# Shaping a minibinder for a CENP-V/GFA domain protein

A tryptophan in a loop near the end of the target chain offers a broad aromatic face to an approaching binder. It belongs to a CENP-V/GFA domain-containing protein from Rhodobacterales, and the binder is a 63-residue miniprotein with three helices.

Target sequence: MITGSCLCGANAFELDAAPGPVTACHCGQCRRYSGFHAASIDYDAKDMRWLRQGHLSRFTHPGGSTRVFCGTCGTKLWFEYADGGLSLEAGVMDAPTGARLAEHIFVADKGDFYDIADGLPQQQGWED

Starting binder: VPHYSLDILRRALDDVAREFGLPPLSPHDGLRLARKFRREFPDPEQAIRATRRYLRRVLRRRQ

Here is the predicted structure of the unmutated complex.
């Protein structure tokens, strides 16, 4: 069982299923929302339970997912896909997670302030 | 094993967003959906139809 929370602790949860691999997304939206690049796992909402549920804020991109974050401290928690699945930010999970970074997507839109040197698969855009 | 390009599903998603007067889906979200439908539908025409039907249903709920 793995726990996670926002920075202030008002929103805390536990994960009943082991997290899968972490995807780094370097697209412009993910960079702006996560601050550097996104790092997230796909996760089924049915396997998450609240330990504490405080104020949650939501931003729905016009054509896309809803981003859910703590309304008190601003910590980004996950994206909600239109079908109800989650893209959970890896950084809100408490160690040990058992999760590892496994791939990079949208590398063509990467910020210019870092290099990727981990040898993991890189997808530039929509072509794999 | 040859696969059809995810770009055909990207275009299908973009076309549906345009039908609703919206910008394209967020890249991360769009890629996830496109990978899902390519995995489920080996035939590209079936994948395109399923993708369009799904996103239309989602966007109608938001209106």
């Amino acid at each position: 069982m793995i726990t996670g929370s926002c920075l202030c602790g008002a929103n805390a949860f536990e994960l009943d299923a082991a997290p899968g691999p972490v995807t780094a997304c370097h697209c412009g939206q993910c960079r702006r929302y996560s601050g550097f690049h996104a790092a997230s796992i796909d996760y089924d909402a049915k396997d998450m339970r609240w330990l504490r549920q405080g104020h949650l804020s939501r931003f729905t991109h016009p054509g896309g997912s809803t981003r859910v974050f703590c309304g008190t401290c601003g910590t980004k928690l996950w994206f909600e896909y239109a079908d109800g699945g989650l893209s959970l930010e890896a950084g809100v999970m408490d160690a040990p997670t058992g999760a590892r970074l496994a791939e990079h997507i949208f590398v063509a839109d990467k910020g210019d302030f870092y290099d990727i040197a981990d040898g993991l698969p890189q997808q530039q855009g929509w072509e794999d | 094993v040859p696969h059809y390009s995810l770009d055909i599903l990207r275009r299908a998603l973009d076309d549906v967003a345009r039908e609703f007067g919206l910008p394209p889906l967020s890249p991360h979200d769009g890629l996830r959906l496109a990978r899902k439908f390519r995995r489920e539908f080996p035939d590209p025409e079936q994948a395109i139809r399923a993708t369009r039907r799904y996103l239309r249903r989602v966007l109608r709920r938001r209106q």

Every structure and outcome here comes from computed predictions of the interface, with no affinity measured. Each candidate carries substitutions in the binder and is compared with the baseline, the best design so far.

## The second helix and the loop before it

What happens when L22F, L31I and R38W come together? The binder's loop residue Leu22 grazes target Pro62 and Gly63. In helix 2, Leu31 rests on target Ile105, Phe106 and Trp126, and Arg38 forms a salt bridge with target Asp128.

The candidate scores below the baseline, and its placement is uncertain. Branching near the backbone at position 31 or losing the charge pair could be responsible, but the effects cannot be separated.

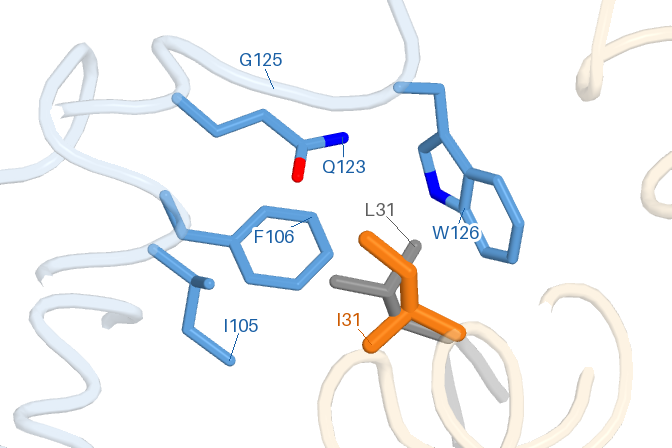
L31I is shown near target Ile105, Phe106 and Trp126, with the old side chain gray, the new one orange and the target's residues blue. In every panel, a dashed line is a polar contact in that particular model; the description keeps to bonds found in a majority of the models.

How do larger rings fare at the start of helix 2, with P27W and H28Y? Binder Pro27 lies against target Cys27 and Phe106, and binder His28 against target Cys25 and Ile105.

The calculation strongly disfavors the pair and yields no dependable complex. One or both rings may be too bulky for this spot.

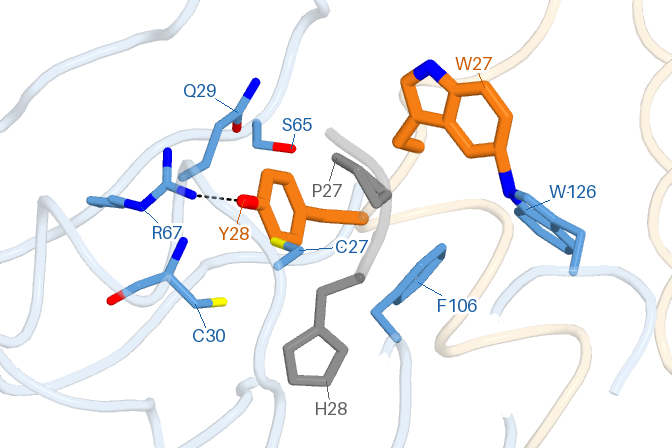
H28Y and P27W appear among target Cys27, Gln29, Cys30 and Phe106.

What does L22F do alone, given that binder Leu22 only brushes target Pro62 and Gly63?

It scores level with the baseline and is not kept. The new phenylalanine just reaches target Pro62. This position seems peripheral, which suggests that the first candidate's loss involves L31I, R38W or both.

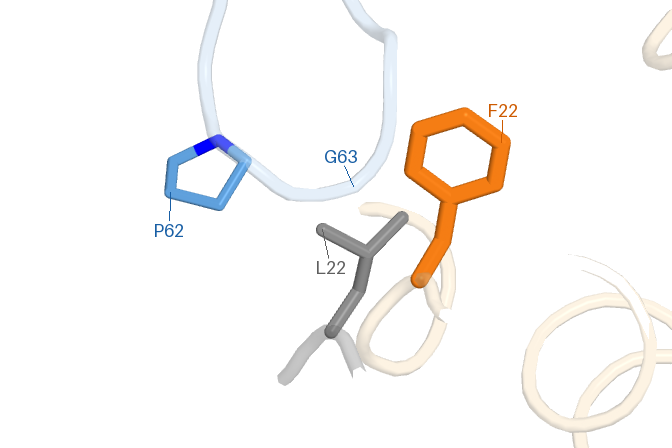
L22F is drawn beside target Pro62 and Gly63.

What follows from the nonpolar substitutions R10I, L25A and R32L? Arg10 in the binder's helix 1 leans on target Trp126, Leu25 in its loop meets target Gly63, and Arg32 in its helix 2 lies along target Tyr81.

The set is expected to reduce affinity sharply, and no reliable binding arrangement emerges. Shortening three contacting side chains probably removes support, and two positive charges also disappear.

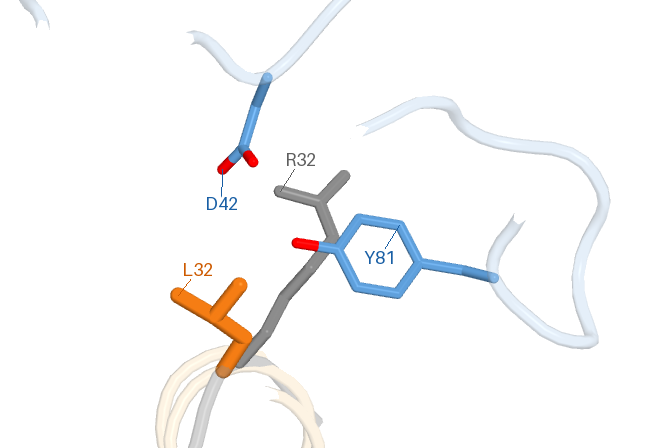
R32L is overlaid on the earlier design's pose, near target Asp42 and Tyr81.

And what of R32V alone, which puts a small branched side chain where binder Arg32 meets target Tyr81?

This candidate scores below the baseline, with contacts too uncertain to read. Target Asp42 is nearby, so the position may prefer a polar residue, and valine is also a poor helix former.

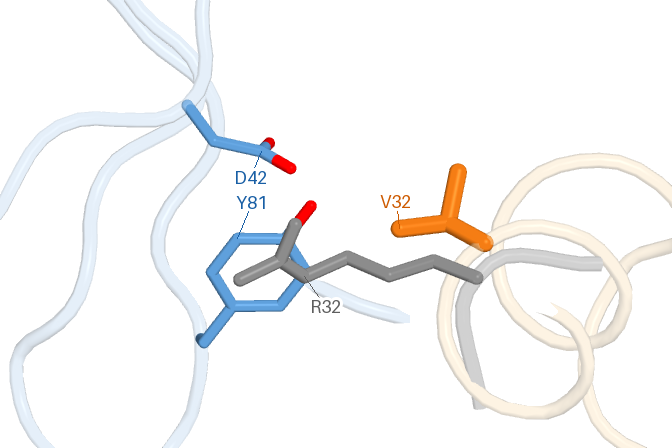
R32V is shown with target Asp42 and Tyr81.

## The third helix and the edges of the site

Does the charge reversal R62D matter? Binder Arg62, in helix 3, donates a hydrogen bond to the backbone of target Gly64.

Predicted binding is essentially unchanged, and the baseline stays. The aspartate makes no lasting contact, while binder Asp7 no longer sits close to the like-charged target Glu127. Either the hydrogen bond is worth little or the relieved repulsion offsets its loss.

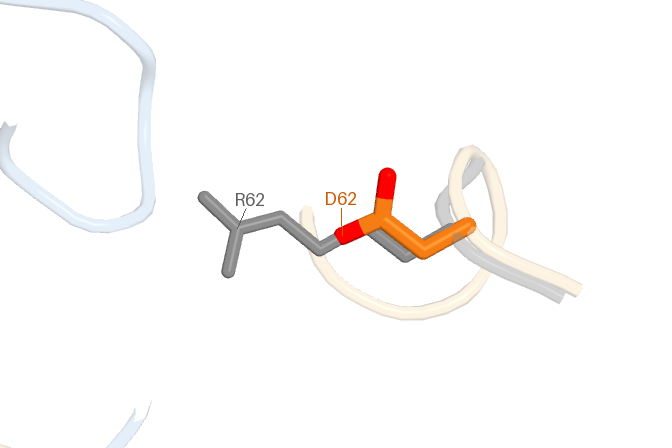
R62D is shown with the old binder laid onto the new pose and no target residue near enough to draw.

How does the site respond to P23Q, S26T and V58Y? In the binder's loop, Pro23 touches target Pro62 and Ser26 hydrogen-bonds to target Gln29. Val58 in helix 3 contacts target Ala82.

The candidate scores about the same and is not carried forward. The glutamine still touches target Pro62, and the threonine trades the hydrogen bond for packing against target Gln29 and His61. The tyrosine bonds to the backbone of target Ala82 and rests on that residue and target Asp83. Gains and losses may cancel.

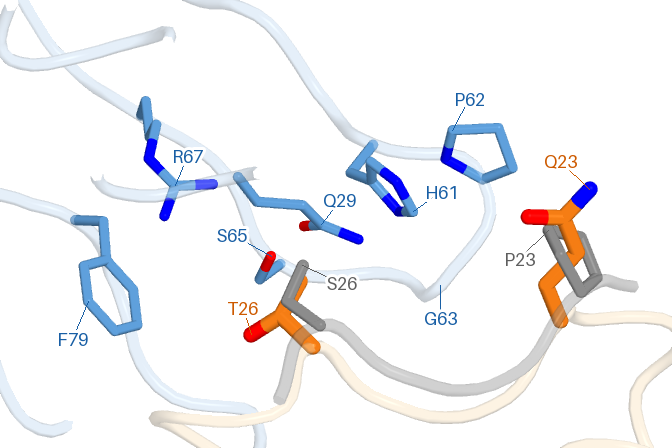
S26T and P23Q appear with target Gln29, His61, Pro62 and Gly63.

What comes of replacing two arginines through R10V and R35N? Binder Arg10 lies on target Trp126, while Arg35 in helix 2 forms a salt bridge with target Glu103 and a hydrogen bond with target Gln123.

The pair is predicted to diminish binding greatly, leaving the binder without a well-defined position. Asparagine is neutral and probably too short to keep both links, though the valine may share the blame.

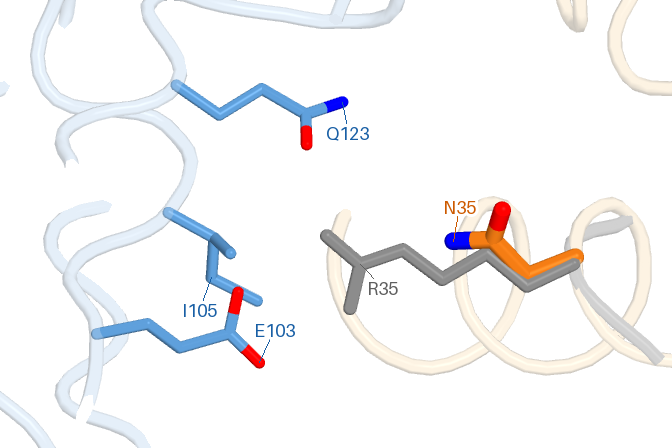
R35N is superimposed on the earlier design's pose, beside target Glu103, Ile105 and Gln123.

## Where the loop enters the second helix

How do S26H and L31Q fare? Binder Ser26 bonds to target Gln29, and binder Leu31 covers target Ile105, Phe106 and Trp126.

They are disfavored by the calculation, which gives no trustworthy contacts. A polar amide seems a poor match for that hydrophobic patch, and histidine may crowd the loop.

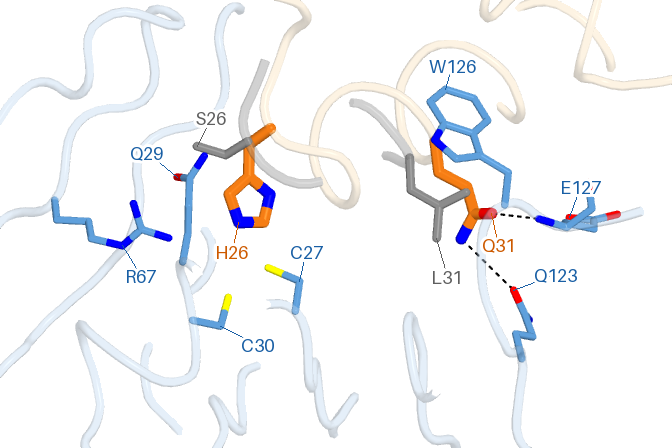
L31Q and S26H are drawn with target Cys27, Gln29, Gln123 and Trp126.

What if S26R alone replaces the serine that bonds to target Gln29?

The candidate scores far below the baseline and cannot be placed with confidence. A long, charged side chain probably fits badly where a small hydroxyl sits.

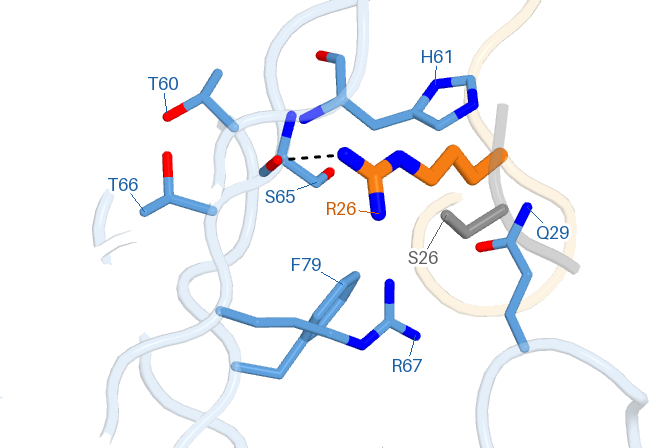
S26R appears among target Gln29, His61, Ser65, Arg67 and Phe79.

How does H28V affect the spot where binder His28 meets target Cys25 and Ile105?

Valine is expected to reduce affinity. The modelled complex is unreliable, but a plausible reason is that valine has neither histidine's reach nor its capacity for hydrogen bonds.

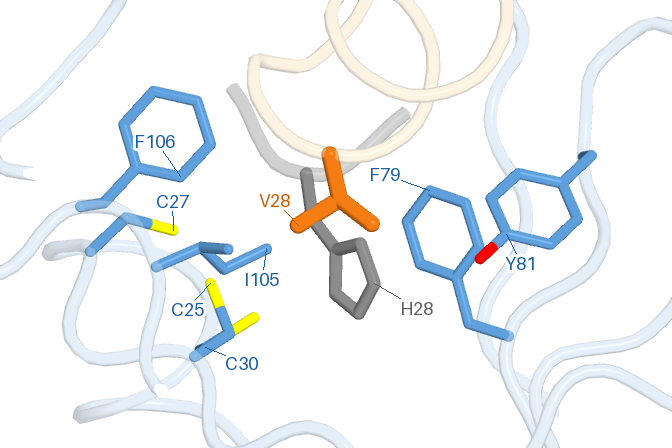
H28V is shown near target Cys25, Phe79, Tyr81 and Ile105.

What about H28E, which offers an acid in place of the ring touching target Cys25 and Ile105?

It too scores below the baseline, again without a settled arrangement. Length and polarity apparently do not suffice, perhaps because glutamate is negative and cannot donate a hydrogen bond. The starting design remains the baseline.

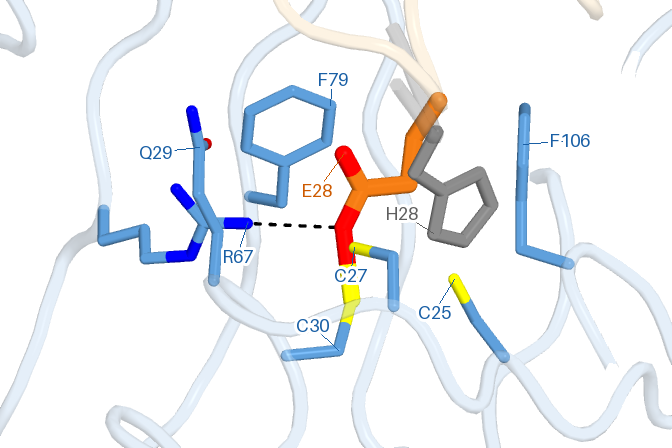
H28E is drawn with target Cys25, Cys27, Cys30 and Arg67.

## Around the target's strands and the Asp83 loop

What do two conservative substitutions, R10K and Y54F, produce? Binder Arg10 rests on target Trp126, and Tyr54 in helix 3 on target Asp83.

The candidate scores above the baseline and replaces it. Lysine keeps the tryptophan contact, and phenylalanine touches target Ala82 as well as Asp83. Binder His28 gains contact with target Phe79, binder Lys36 forms a salt bridge with target Asp83, and binder Val58 leaves target Ala82. The binder may settle differently against this loop, though neither substitution can be credited alone.

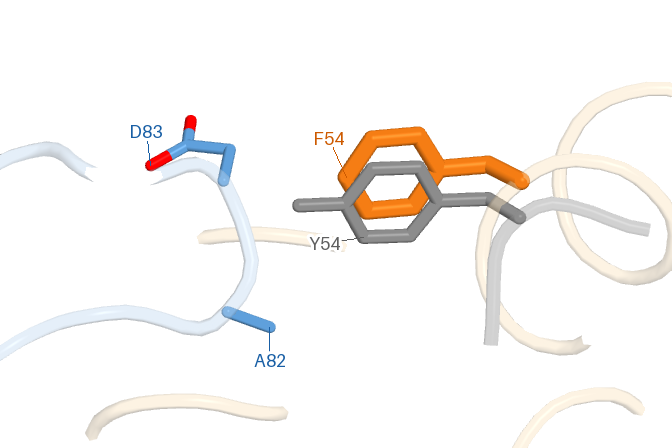
Y54F is shown beside target Ala82 and Asp83.

How does H28K fare on this baseline? Binder His28 now contacts target Cys25, Cys30, Phe79, Tyr81 and Ile105, and hydrogen-bonds to that tyrosine.

Lysine is predicted to boost binding and is kept. It hydrogen-bonds to target Ser40 and Ser87 while lying along target Phe79 and Tyr81. Binder Ser26 also gains contact with target Phe79, and binder Arg32 with target Asp83. A flexible chain ending in a positive donor seems able to reach the serines in a way that histidine, valine and glutamate do not match.

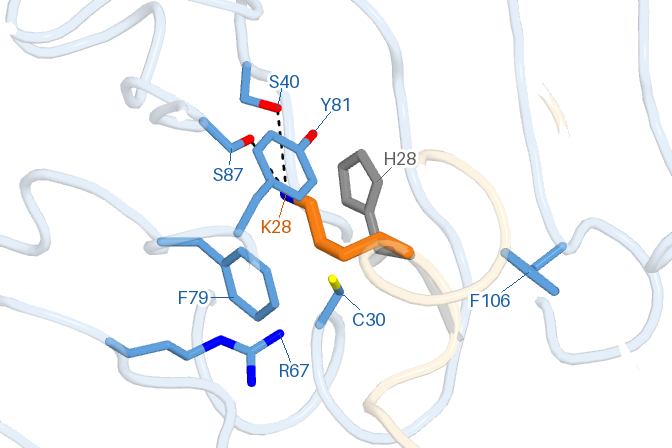
H28K appears with target Ser40, Phe79, Tyr81 and Ser87.

What is the effect of L33Y with R38A? In helix 2, Leu33 skims target Ala82 and Asp83, and Arg38 pairs with target Asp128.

The calculation disfavors this candidate. The tyrosine lies against target Ala82 and Asp83 and bonds to their backbones, but the alanine holds no contact. Despite some new packing elsewhere, binder Arg32 and Lys36 lose interactions with target Asp83, and binder Phe54 with target Ala82. The lost salt bridges may outweigh the added hydrogen bonds.

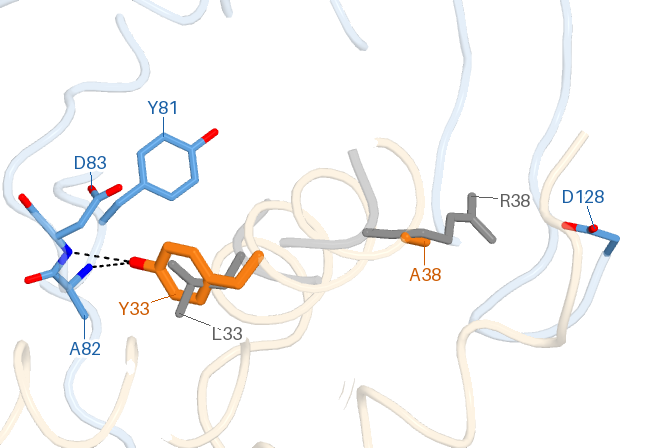
L33Y and R38A are drawn with target Ala82, Asp83 and Asp128.

Where do S5T, G30Q and R32H lead? Binder Ser5 sits in a loop with no steady partner, and Gly30 in helix 2 scarcely reaches target Trp126. Binder Arg32 now forms salt bridges with target Asp42 and Asp83 and leans on target Tyr81.

The combination is expected to enhance affinity, and all three enter the baseline. The threonine still has no partner, the glutamine settles on target Trp126, and the histidine rests on target Tyr81 while hydrogen-bonding to target Asp83. The backbone of binder Ser26 gains a bond to target Ser65, and binder Leu33 meets target Asp83. Binder Pro27 and Ala34 ease away from target Cys27 and Trp126, respectively. Replacing glycine may steady the helix and fill a gap, but no substitution is tested alone.

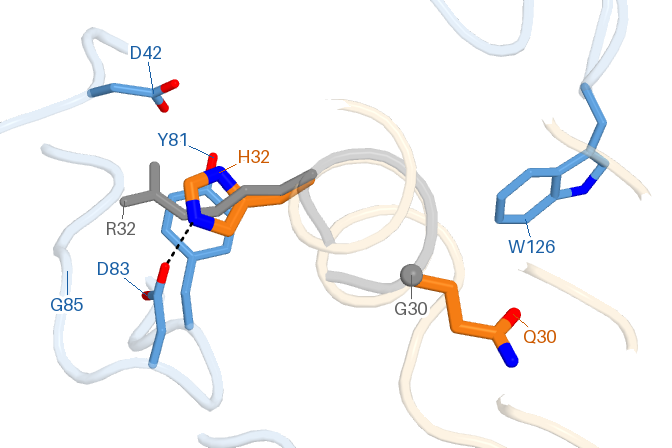
R32H and G30Q are shown near target Asp42, Tyr81, Asp83 and Trp126.

What happens with H32L, where binder His32 touches target Tyr81 and bonds to target Asp83?

The candidate scores far below the baseline. Leucine keeps the tyrosine contact but cannot make the hydrogen bond, and binder Leu33 also loses target Asp83. Together with R32V, this suggests that position 32 needs a polar group for its acidic neighbors as well as a surface for packing.

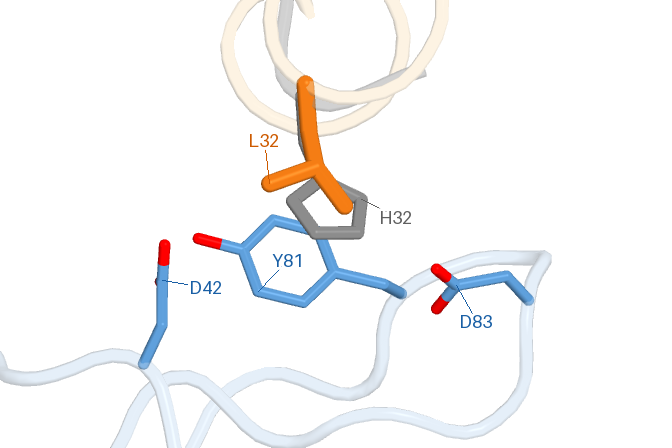
H32L appears beside target Asp42, Tyr81 and Asp83.

How does D29V play out? Asp29 in helix 2 lies against target Phe79 and Tyr81, and hydrogen-bonds to target Ser65 and the backbone of target Ala82.

A large loss of binding is predicted, with no convincing placement of the binder. The aspartate probably fastens helix 2 to separate stretches of the target through bonds that valine cannot make.

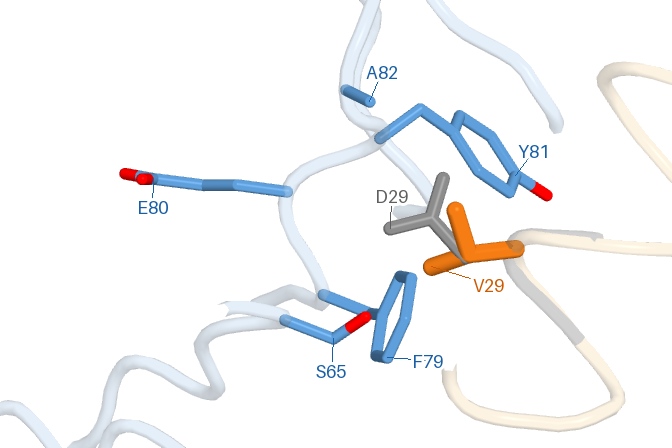
D29V is laid onto the earlier design's pose, among target Ser65, Phe79, Tyr81 and Ala82.

What do L25A, S26L and A34M bring? Binder Leu25 now only grazes target Gly63, Ser65 and Ala82, and Ala34 in helix 2 brushes target Trp126. Binder Ser26 bonds to target Gln29 and Ser65 and touches target Phe79.

The set is disfavored by the calculation. The new alanine stays marginal. The leucine keeps the backbone bond to target Ser65 and spreads over target Gln29, His61 and Phe79, but forfeits the side-chain hydrogen bond. Methionine reaches target Trp126 as binder Gln30 loses it. The added packing may simply displace more useful interactions.

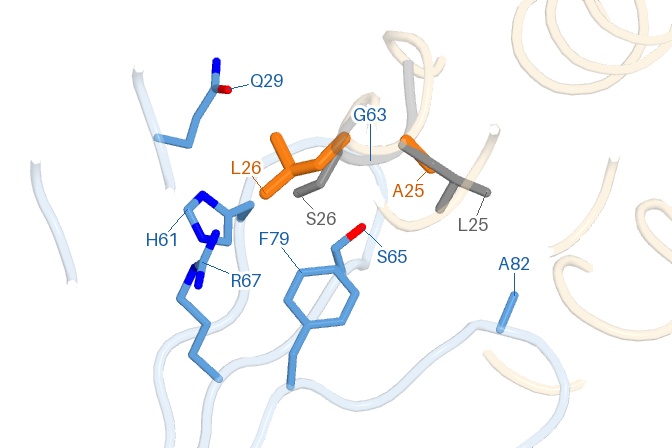
S26L and L25A are drawn with target Gln29, His61, Gly63, Ser65 and Phe79.

## The whole interface

The best design carries S5T, R10K, H28K, G30Q, R32H and Y54F. It scores far above the starting binder, and its interface is predicted with confidence.

Final binder: VPHYTLDILKRALDDVAREFGLPPLSPKDQLHLARKFRREFPDPEQAIRATRRFLRRVLRRRQ

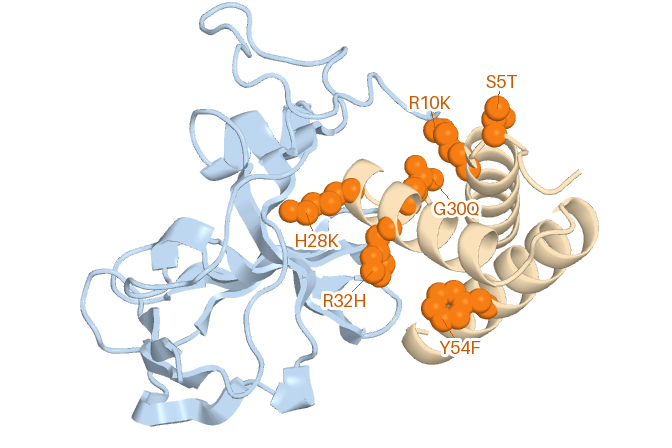
The final complex shows the target in pale blue and the binder in pale orange, with side chains that differ from the start as orange spheres.

The predictions favor an interface carried by helix 2 and the loop residue just before it. The clearest preferences are a small hydroxyl at binder position 26 for target Gln29, lysine at 28 for target Ser40 and Ser87, and aspartate at 29 for target Ser65 and the Ala82 backbone. Binder position 32 does best with a side chain such as histidine, which can rest on target Tyr81 and bond to target Asp83.

Other preferences rest on combined substitutions and are less certain. They include leucine at binder position 31 for the hydrophobic patch, lysine at 10 and glutamine at 30 against target Trp126, and phenylalanine at 54 beside target Ala82. The favored model also pairs binder Arg35, Lys36 and Arg38 with target Glu103, Asp83 and Asp128, respectively. Binder positions 22, 23, 58 and 62 appear more forgiving.

The calculations argue against arginine or other bulky residues at binder position 26, valine or glutamate at 28, and purely hydrophobic replacements at 29 or 32. On this target, they generally favor keeping well-placed hydrogen bonds and charge pairs over trading them for extra packing.